The target is the hemerythrin-like metal-binding protein from Maridesulfovibrio.

Target sequence: MTKINPHDPLHTGIGIIDSQHQMFFTLLKKIKDHNFKQNPDGLSDIIDELHLYTLFHFETEEKLLEEYNAPEIEKHKKMHAMMADKIEEYRLHIMTDSCILTEEISIFLENWLVDHIQNTDIKAFASI

Starting binder sequence: MSRYARRLKRVIKRFLEKVKDELDDDDYEEFKERIESIPEDDEGDFNRQMADILVEIIRKLRQ

Modelled complex:
């Protein structure tokens, strides 16, 4: 497996996983930068895509880690399930309440993702 | 759903093209056909099938 960038602090060494993390950050930036006044309906489309992509990413990661017998996979899955539930909660609030602070949501999710990659994903993929 | 599925297929096909030279031709053509053939009508089923294909691609690359 070819490493993309050994100096990237978020680099797991699995190219498709690293690409999925980049897409996740791209979607979070779209939420943070969303101009609700200019495009009020566009936010729900972005959050729907984030939700679906999150589920896809977590499933890909979990299947890969299971394939190679990563330690503590059940704890890892619990972390993913908790975040997936949180993103669903935001999605439902956006669809029913147009006064949600998109910057606060994006910052929370970005901080979680950075911490999760650095402290959980990198260690998991290094062990396999 | 159909916009998400088409975008995801495009992203995954792009990944497959990046690793094409590391796969034998039969495997590449099989993965390409499987990606295109995934039904787009159930979000969970679509995500699961796409994730399965990715894991199989990674398995071939690590051989």
């Amino acid at each position: 497996m070819t490493k993309i960038n050994p100096h990237d602090p978020l680099h797991t060494g699995i190219g498709i996983i690293d690409s999925q993390h980049q897409m996740f950050f791209t979607l979070l930036k779209k939420i943070k930068d969303h101009n609700f006044k200019q495009n009020p309906d566009g936010l729900s489309d972005i959050i729907d895509e984030l939700h679906l992509y999150t589920l896809f990413h977590f499933e890909t990661e979990e299947k890969l880690l299971e394939e190679y017998n990563a330690p503590e996979i059940e704890k890892h899955k619990k972390m993913h399930a908790m975040m997936a539930d949180k993103i669903e909660e935001y999605r439902l609030h956006i669809m029913t309440d147009s006064c949600i602070l998109t910057e606060e949501i994006s910052i929370f999710l970005e901080n979680w993702l950075v911490d999760h990659i650095q402290n959980t994903d990198i260690k998991a993929f290094a062990s396999i | 759903m159909s916009r998400y599925a088409r975008r995801l297929k495009r992203v995954i096909k792009r990944f497959l093209e990046k690793v094409k030279d590391e796969l034998d031709d039969d495997d590449y053509e099989e993965f390409k056909e499987r990606i295109e053939s995934i039904p787009e009508d159930d979000e969970g089923d679509f995500n699961r099938q796409m994730a399965d294909i990715l894991v199989e691609i990674i398995r071939k690359l690590r051989q």

All structures and outcomes described here are computed predictions, and none has been checked by experiment.

The first candidate carries F15Y+Y28F+M50A, and the modelled interface improves. Binder Y15 rests against target I16, as the phenylalanine did, and the much smaller A50 still meets target F56. Position 28 has no steady contact before or after, while binder L8 newly reaches target Y53. Shortening the methionine may let the helices settle closer, but no single mutation can be credited. All three enter the running best.

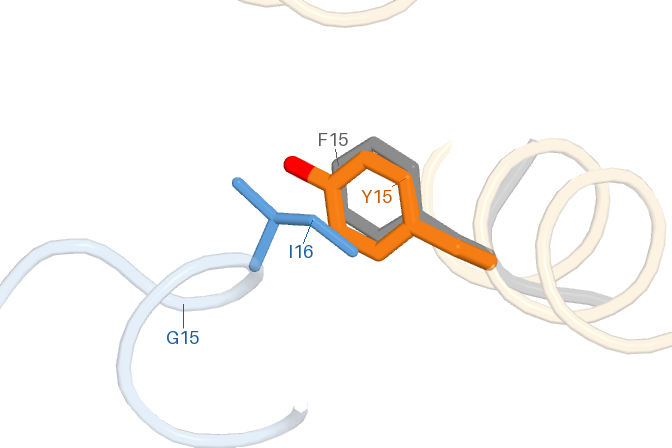
F15Y is shown near target G15 and I16, with the old side chain gray, the new one orange and target residues blue. Only one of the repeated predictions is pictured each time, with dashes for its possible hydrogen bonds; the text follows the consensus of the predictions, so the two can differ.

With Y4I+R7Y+I58S, the modelled interface deteriorates sharply, and the binder can no longer be placed reliably. In the running best, Y4 of the binder's first helix lies against target L52 and hydrogen-bonds to its backbone. Binder R7 forms a salt bridge with target E49, despite the like charge of target K30 nearby, and binder I58 covers target I16 and L64. The mutations remove a hydroxyl, a positive charge and a hydrophobic side chain, and any of these losses could matter.

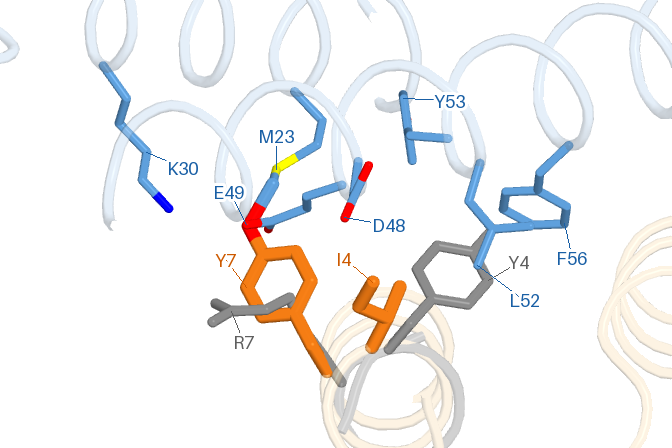
Y4I and R7Y are shown with target K30, E49, L52, Y53 and F56.

V55A+I58R+R62Y also makes the modelled interface deteriorate severely, leaving no dependable binding mode. These positions follow one face of the binder's third helix, where V55 meets target K63 and L64, I58 meets target I16 and L64, and R62 lies on target Y68. Shrinking the valine while bringing a charge into the same greasy patch is a plausible cause, though the effects cannot be separated.

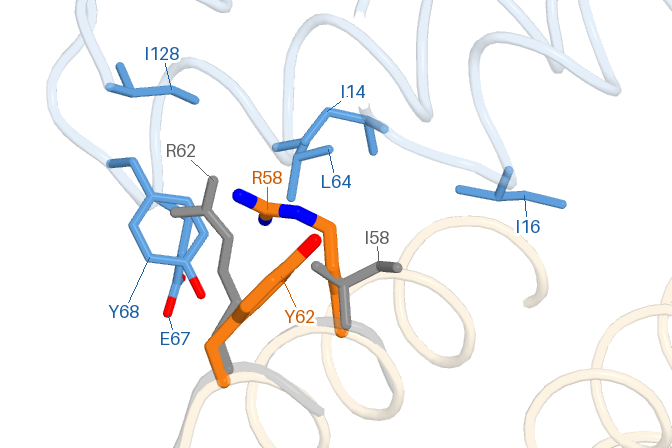
I58R and R62Y are overlaid on the earlier design's pose, with target I14, I16, L64 and Y68.

L54I leaves the modelled interface essentially unchanged. In the third helix, isoleucine touches target I16, F56 and T60 just as leucine does. The site appears to accept either branching pattern in a hydrophobic side chain of this size. The running best keeps L54.

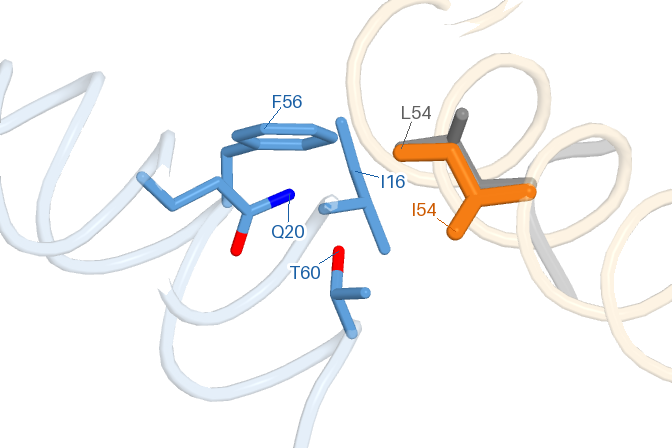
L54I is shown among target I16, Q20, F56 and T60.

After D52E, the modelled interface holds about level. Binder D52 forms a salt bridge with target K63, whereas the longer glutamate only grazes that lysine. Since loosening the pair costs so little, it probably contributes modestly, as is common for charges exposed to water. The mutation is not kept.

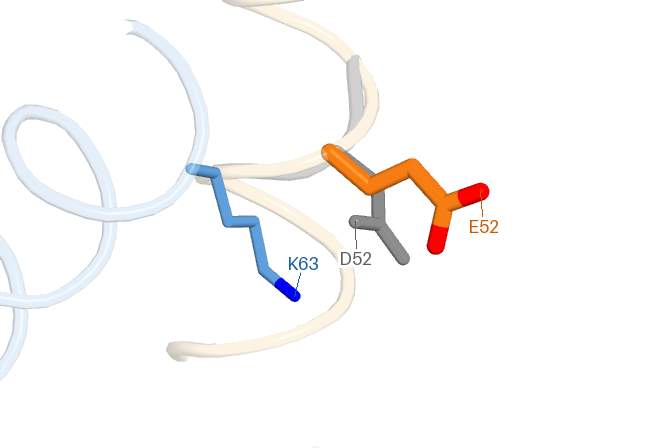
D52E is shown beside target K63.

L54R causes a steep deterioration of the modelled interface, and no credible placement remains. The leucine sits among target I16, F56 and T60, which offer no counter-charge to an arginine. Taken with the tolerance of isoleucine, this suggests that binder position 54 needs a compact, nonpolar side chain.

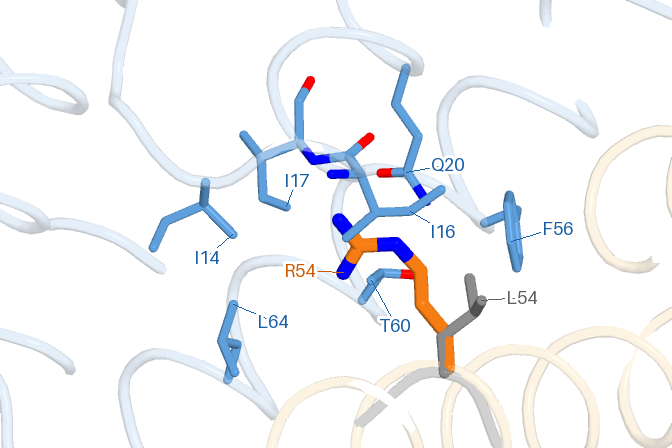
L54R is superimposed on the earlier design's pose, with target I16, Q20, F56 and T60.

The modelled interface deteriorates heavily under Y4F+R7M+R59Q, and the binder's position becomes uncertain. Each mutation roughly preserves size while removing a polar capability. Phenylalanine lacks the hydroxyl that presumably links binder Y4 to the backbone of target L52. Methionine and glutamine cannot reproduce the salt bridges from binder R7 to target E49 and from binder R59 to target E67. These interactions seem important as a group, although their individual shares are unknown.

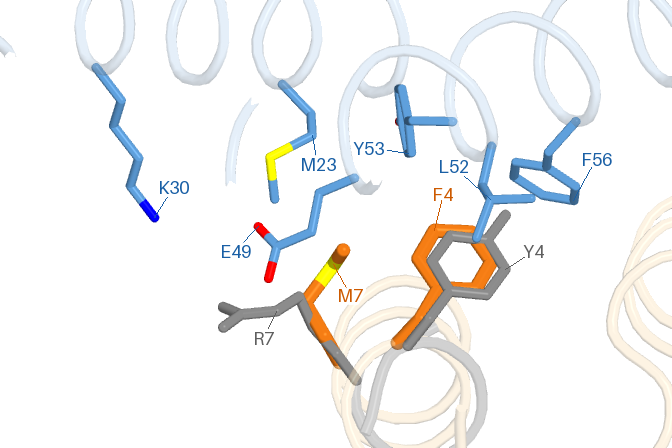
Y4F and R7M are shown with target K30, E49, L52, Y53 and F56.

R48Y makes no appreciable difference to the modelled interface. Binder R48, in the third helix, leans against target E59. Tyrosine keeps that contact, extends to target K63 and hydrogen-bonds to it. The gain may be offset by losing a positive charge beside the glutamate, and R48 stays in the running best.

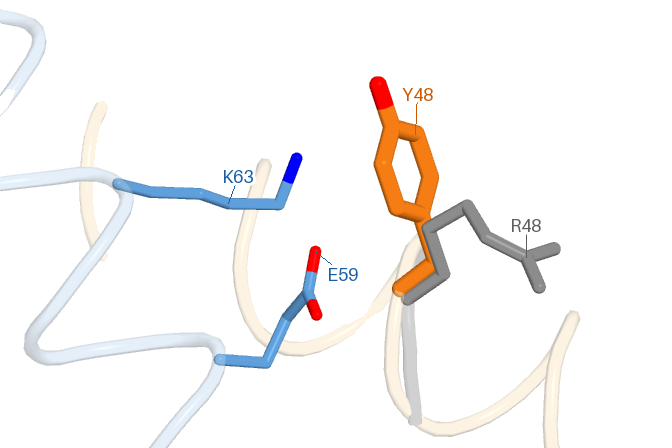
R48Y is shown next to target E59 and K63.

With V55A alone, the modelled interface deteriorates drastically, and the complex has no well-defined arrangement. Binder V55 fits against target K63 and L64, and alanine probably leaves a gap where the valine's methyl groups were. This mutation would have been enough to account for the outcome of V55A+I58R+R62Y, so that candidate says little about its other two mutations.

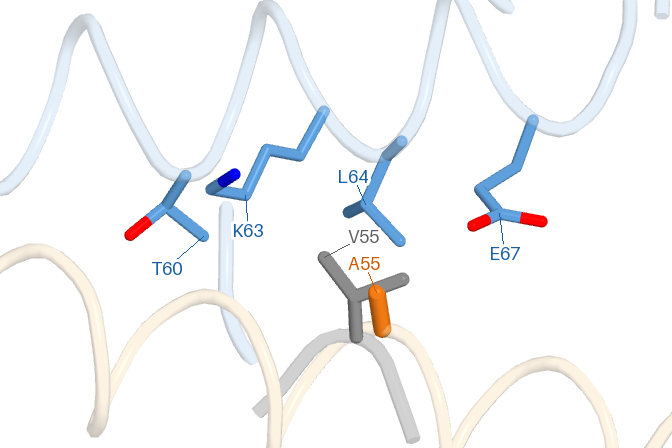
V55A is shown with target T60, K63, L64 and E67.

R7M+R48P+L54R brings another large deterioration of the modelled interface, with no trustworthy docking. Methionine cannot form binder R7's salt bridge to target E49, and proline replaces the arginine beside target E59 with a residue that strains helices. However, L54R already has this effect on its own, so the cost of the other mutations cannot be judged.

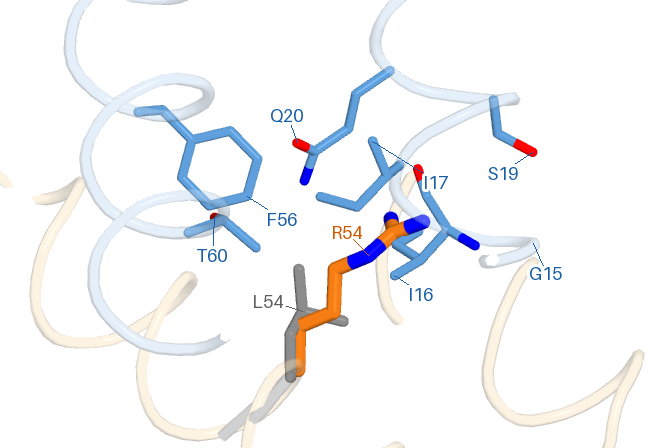
L54R is laid over the earlier design's pose, with target I16, I17, Q20, F56 and T60.

With V11K, the modelled interface improves. Binder V11, in the first helix, makes no lasting contact with the target, but lysine reaches target M23. No salt bridge appears, so the benefit probably comes from the lysine's long hydrocarbon stem, which can lie against methionine while its charged tip stays in water. Although binder L8 loses touch with target Y53, K11 joins the running best.

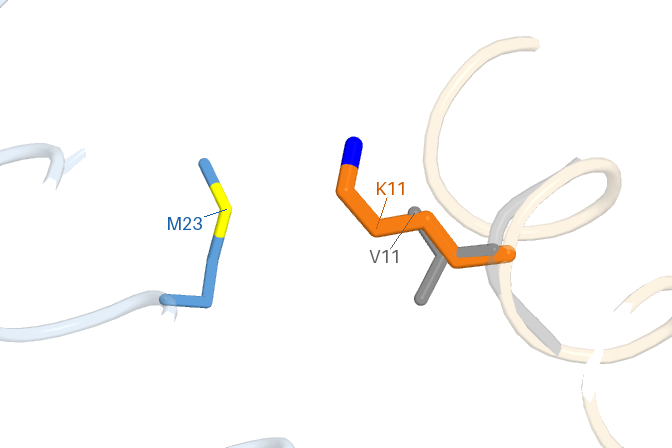
V11K is shown beside target M23.

I58V improves the modelled interface further. Where isoleucine meets target I16 and L64, valine keeps L64 and exchanges I16 for I14, in a target loop. In the binder's first helix, Y4 and L8 both gain contact with target Y53. Removing one methyl group may allow the whole binder to seat slightly differently while keeping this position hydrophobic. V58 is carried forward.

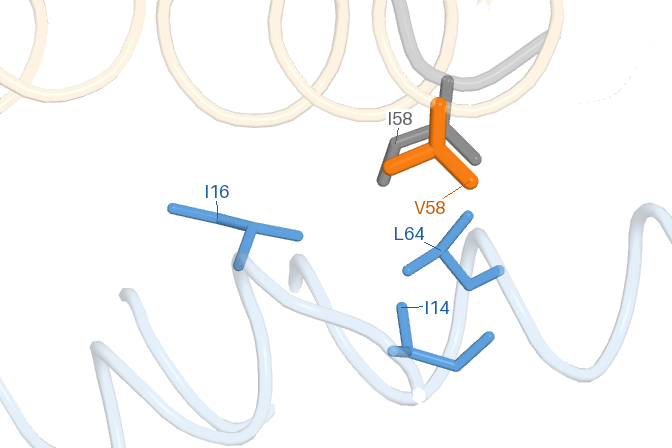
I58V is shown among target I14, I16 and L64.

On introducing I12F, the modelled interface deteriorates. Binder I12 only brushes target F56, and the larger phenylalanine finds no stable target contact at all. So small a change in contacts hardly explains the result, though the ring might disturb the binder's own helix packing. The running best retains isoleucine.

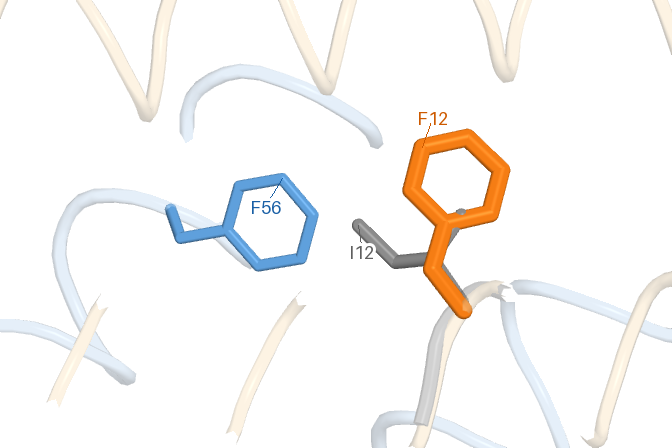
I12F is shown near target F56.

R59P makes the modelled interface deteriorate dramatically, and the binder has no reliable position. The mutation removes the positive charge that pairs with target E67. Proline also lacks the backbone NH needed within a helix, and may distort the turn between binder V58 and R62. The outcome therefore cannot be assigned to the salt bridge alone.

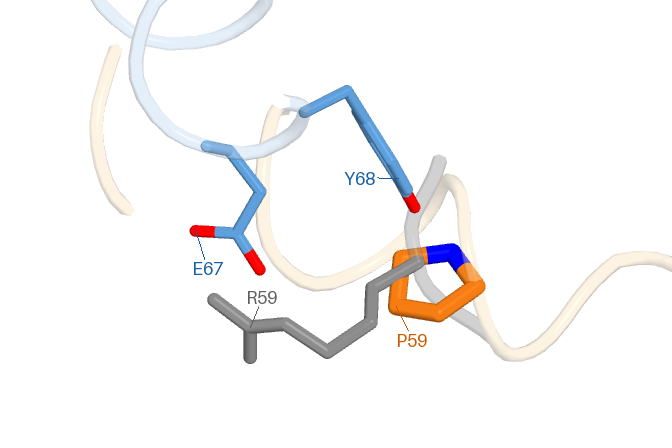
R59P is overlaid on the earlier design's pose, with target E67 and Y68.

For Y4Q+A51R+R62V, the modelled interface deteriorates greatly, and no convincing complex emerges. Glutamine lacks the ring that binder Y4 sets against target L52 and Y53. Binder A51 nestles against target E59, T60 and K63, probably with little room for arginine. Binder R62 by now both lies on target Y68 and hydrogen-bonds to the backbone of target I128, a bond that a valine side chain cannot make. Any of the three could be responsible.

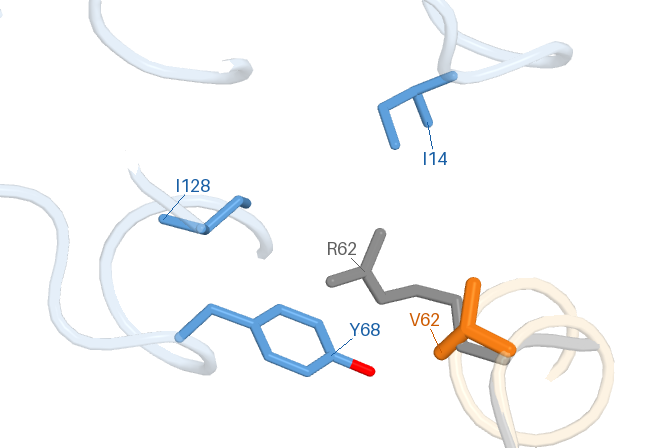
R62V is superimposed on the earlier design's pose, with target I14, Y68 and I128.

Y15H leads the modelled interface to deteriorate. Histidine leaves target I16, lying instead against target S19 and Q20 and hydrogen-bonding to target S19 and Y53. Binder K11 gains contact with target Y53, while binder Y4 loses it. The new hydrogen bonds, which must compete with water, apparently do not repay the lost hydrophobic cover that phenylalanine and tyrosine both give to target I16. Y15 is retained.

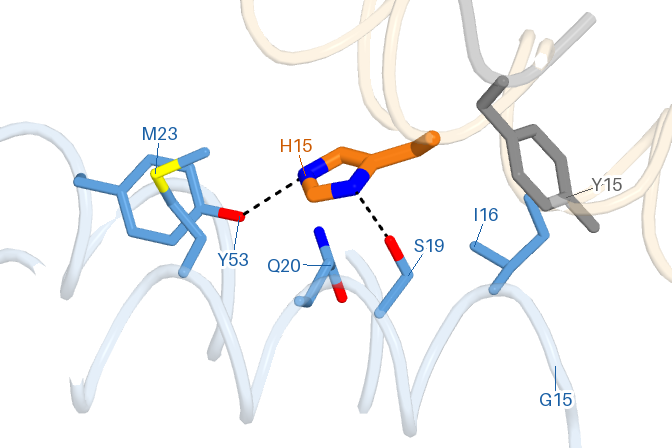
Y15H is shown with target I16, S19, Q20, M23 and Y53.

With Y4P+S37A+R59P, the modelled interface deteriorates profoundly, and the binder's placement is unresolved. Proline removes the ring and hydroxyl that binder Y4 presents to target L52 and Y53, whereas S37, in the binder's second helix, has no persistent target contact to lose. Because R59P alone is already this disruptive, neither accompanying mutation can be assessed.

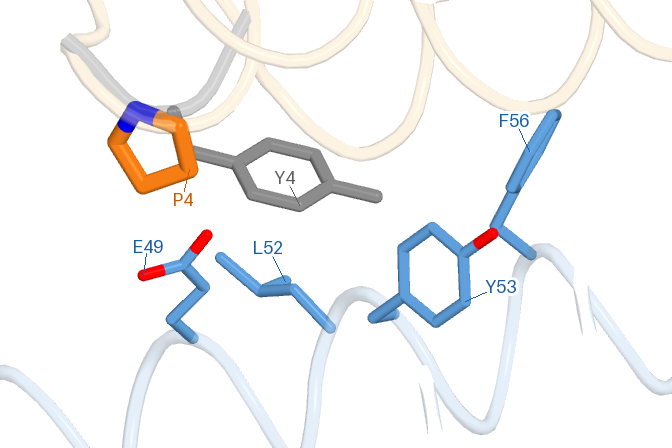
Y4P is laid over the earlier design's pose, with target E49, L52, Y53 and F56.

The best design overall is the starting binder with V11K+F15Y+Y28F+M50A+I58V. Its modelled interface is greatly improved over the start and is predicted with confidence.

Final binder sequence: MSRYARRLKRKIKRYLEKVKDELDDDDFEEFKERIESIPEDDEGDFNRQAADILVEIVRKLRQ

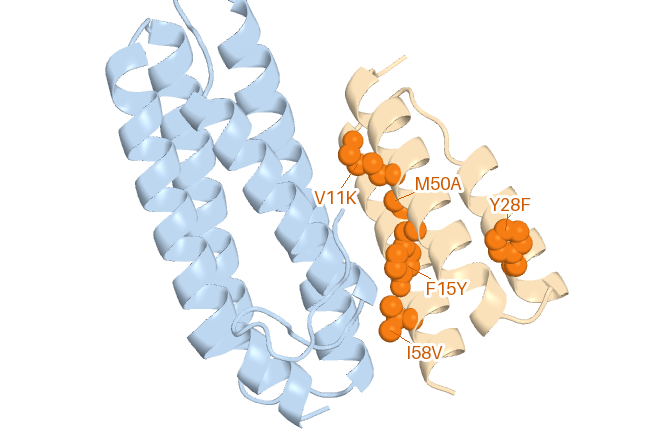
The whole final complex is shown with the target pale blue, the binder pale orange and the side chains that differ from the start as orange spheres.

The predictions favor a binder whose first and third helices cover the hydrophobic surface formed by target I14, I16, L52, Y53, F56 and L64. The clearest requirements lie in the third helix. Binder position 54 suits leucine or isoleucine, position 55 needs more bulk than alanine, and position 58 does better with valine than isoleucine. Alanines at binder positions 50 and 51 fit against this face, though neither is tested alone. In the first helix, the predictions favor lysine at 11 reaching target M23, tyrosine over histidine at 15 against target I16, and isoleucine over phenylalanine at 12, with L8 lying on target Y53 and F56.

Around this core, the best design keeps hydrogen bonds from binder Y4 and N47 to the backbone of target L52, and from binder R62 to that of target I128. It also pairs binder R7 and R59 with target E49 and E67. These are reasonable to preserve, although their separate contributions are not established, while binder positions 48 and 52 tolerate the changes tried singly. The predictions argue against placing a charge in the hydrophobic centre, hollowing out the contact with target K63 and L64, putting proline in the third helix, or trading hydrophobic cover of target I16 for hydrogen bonds.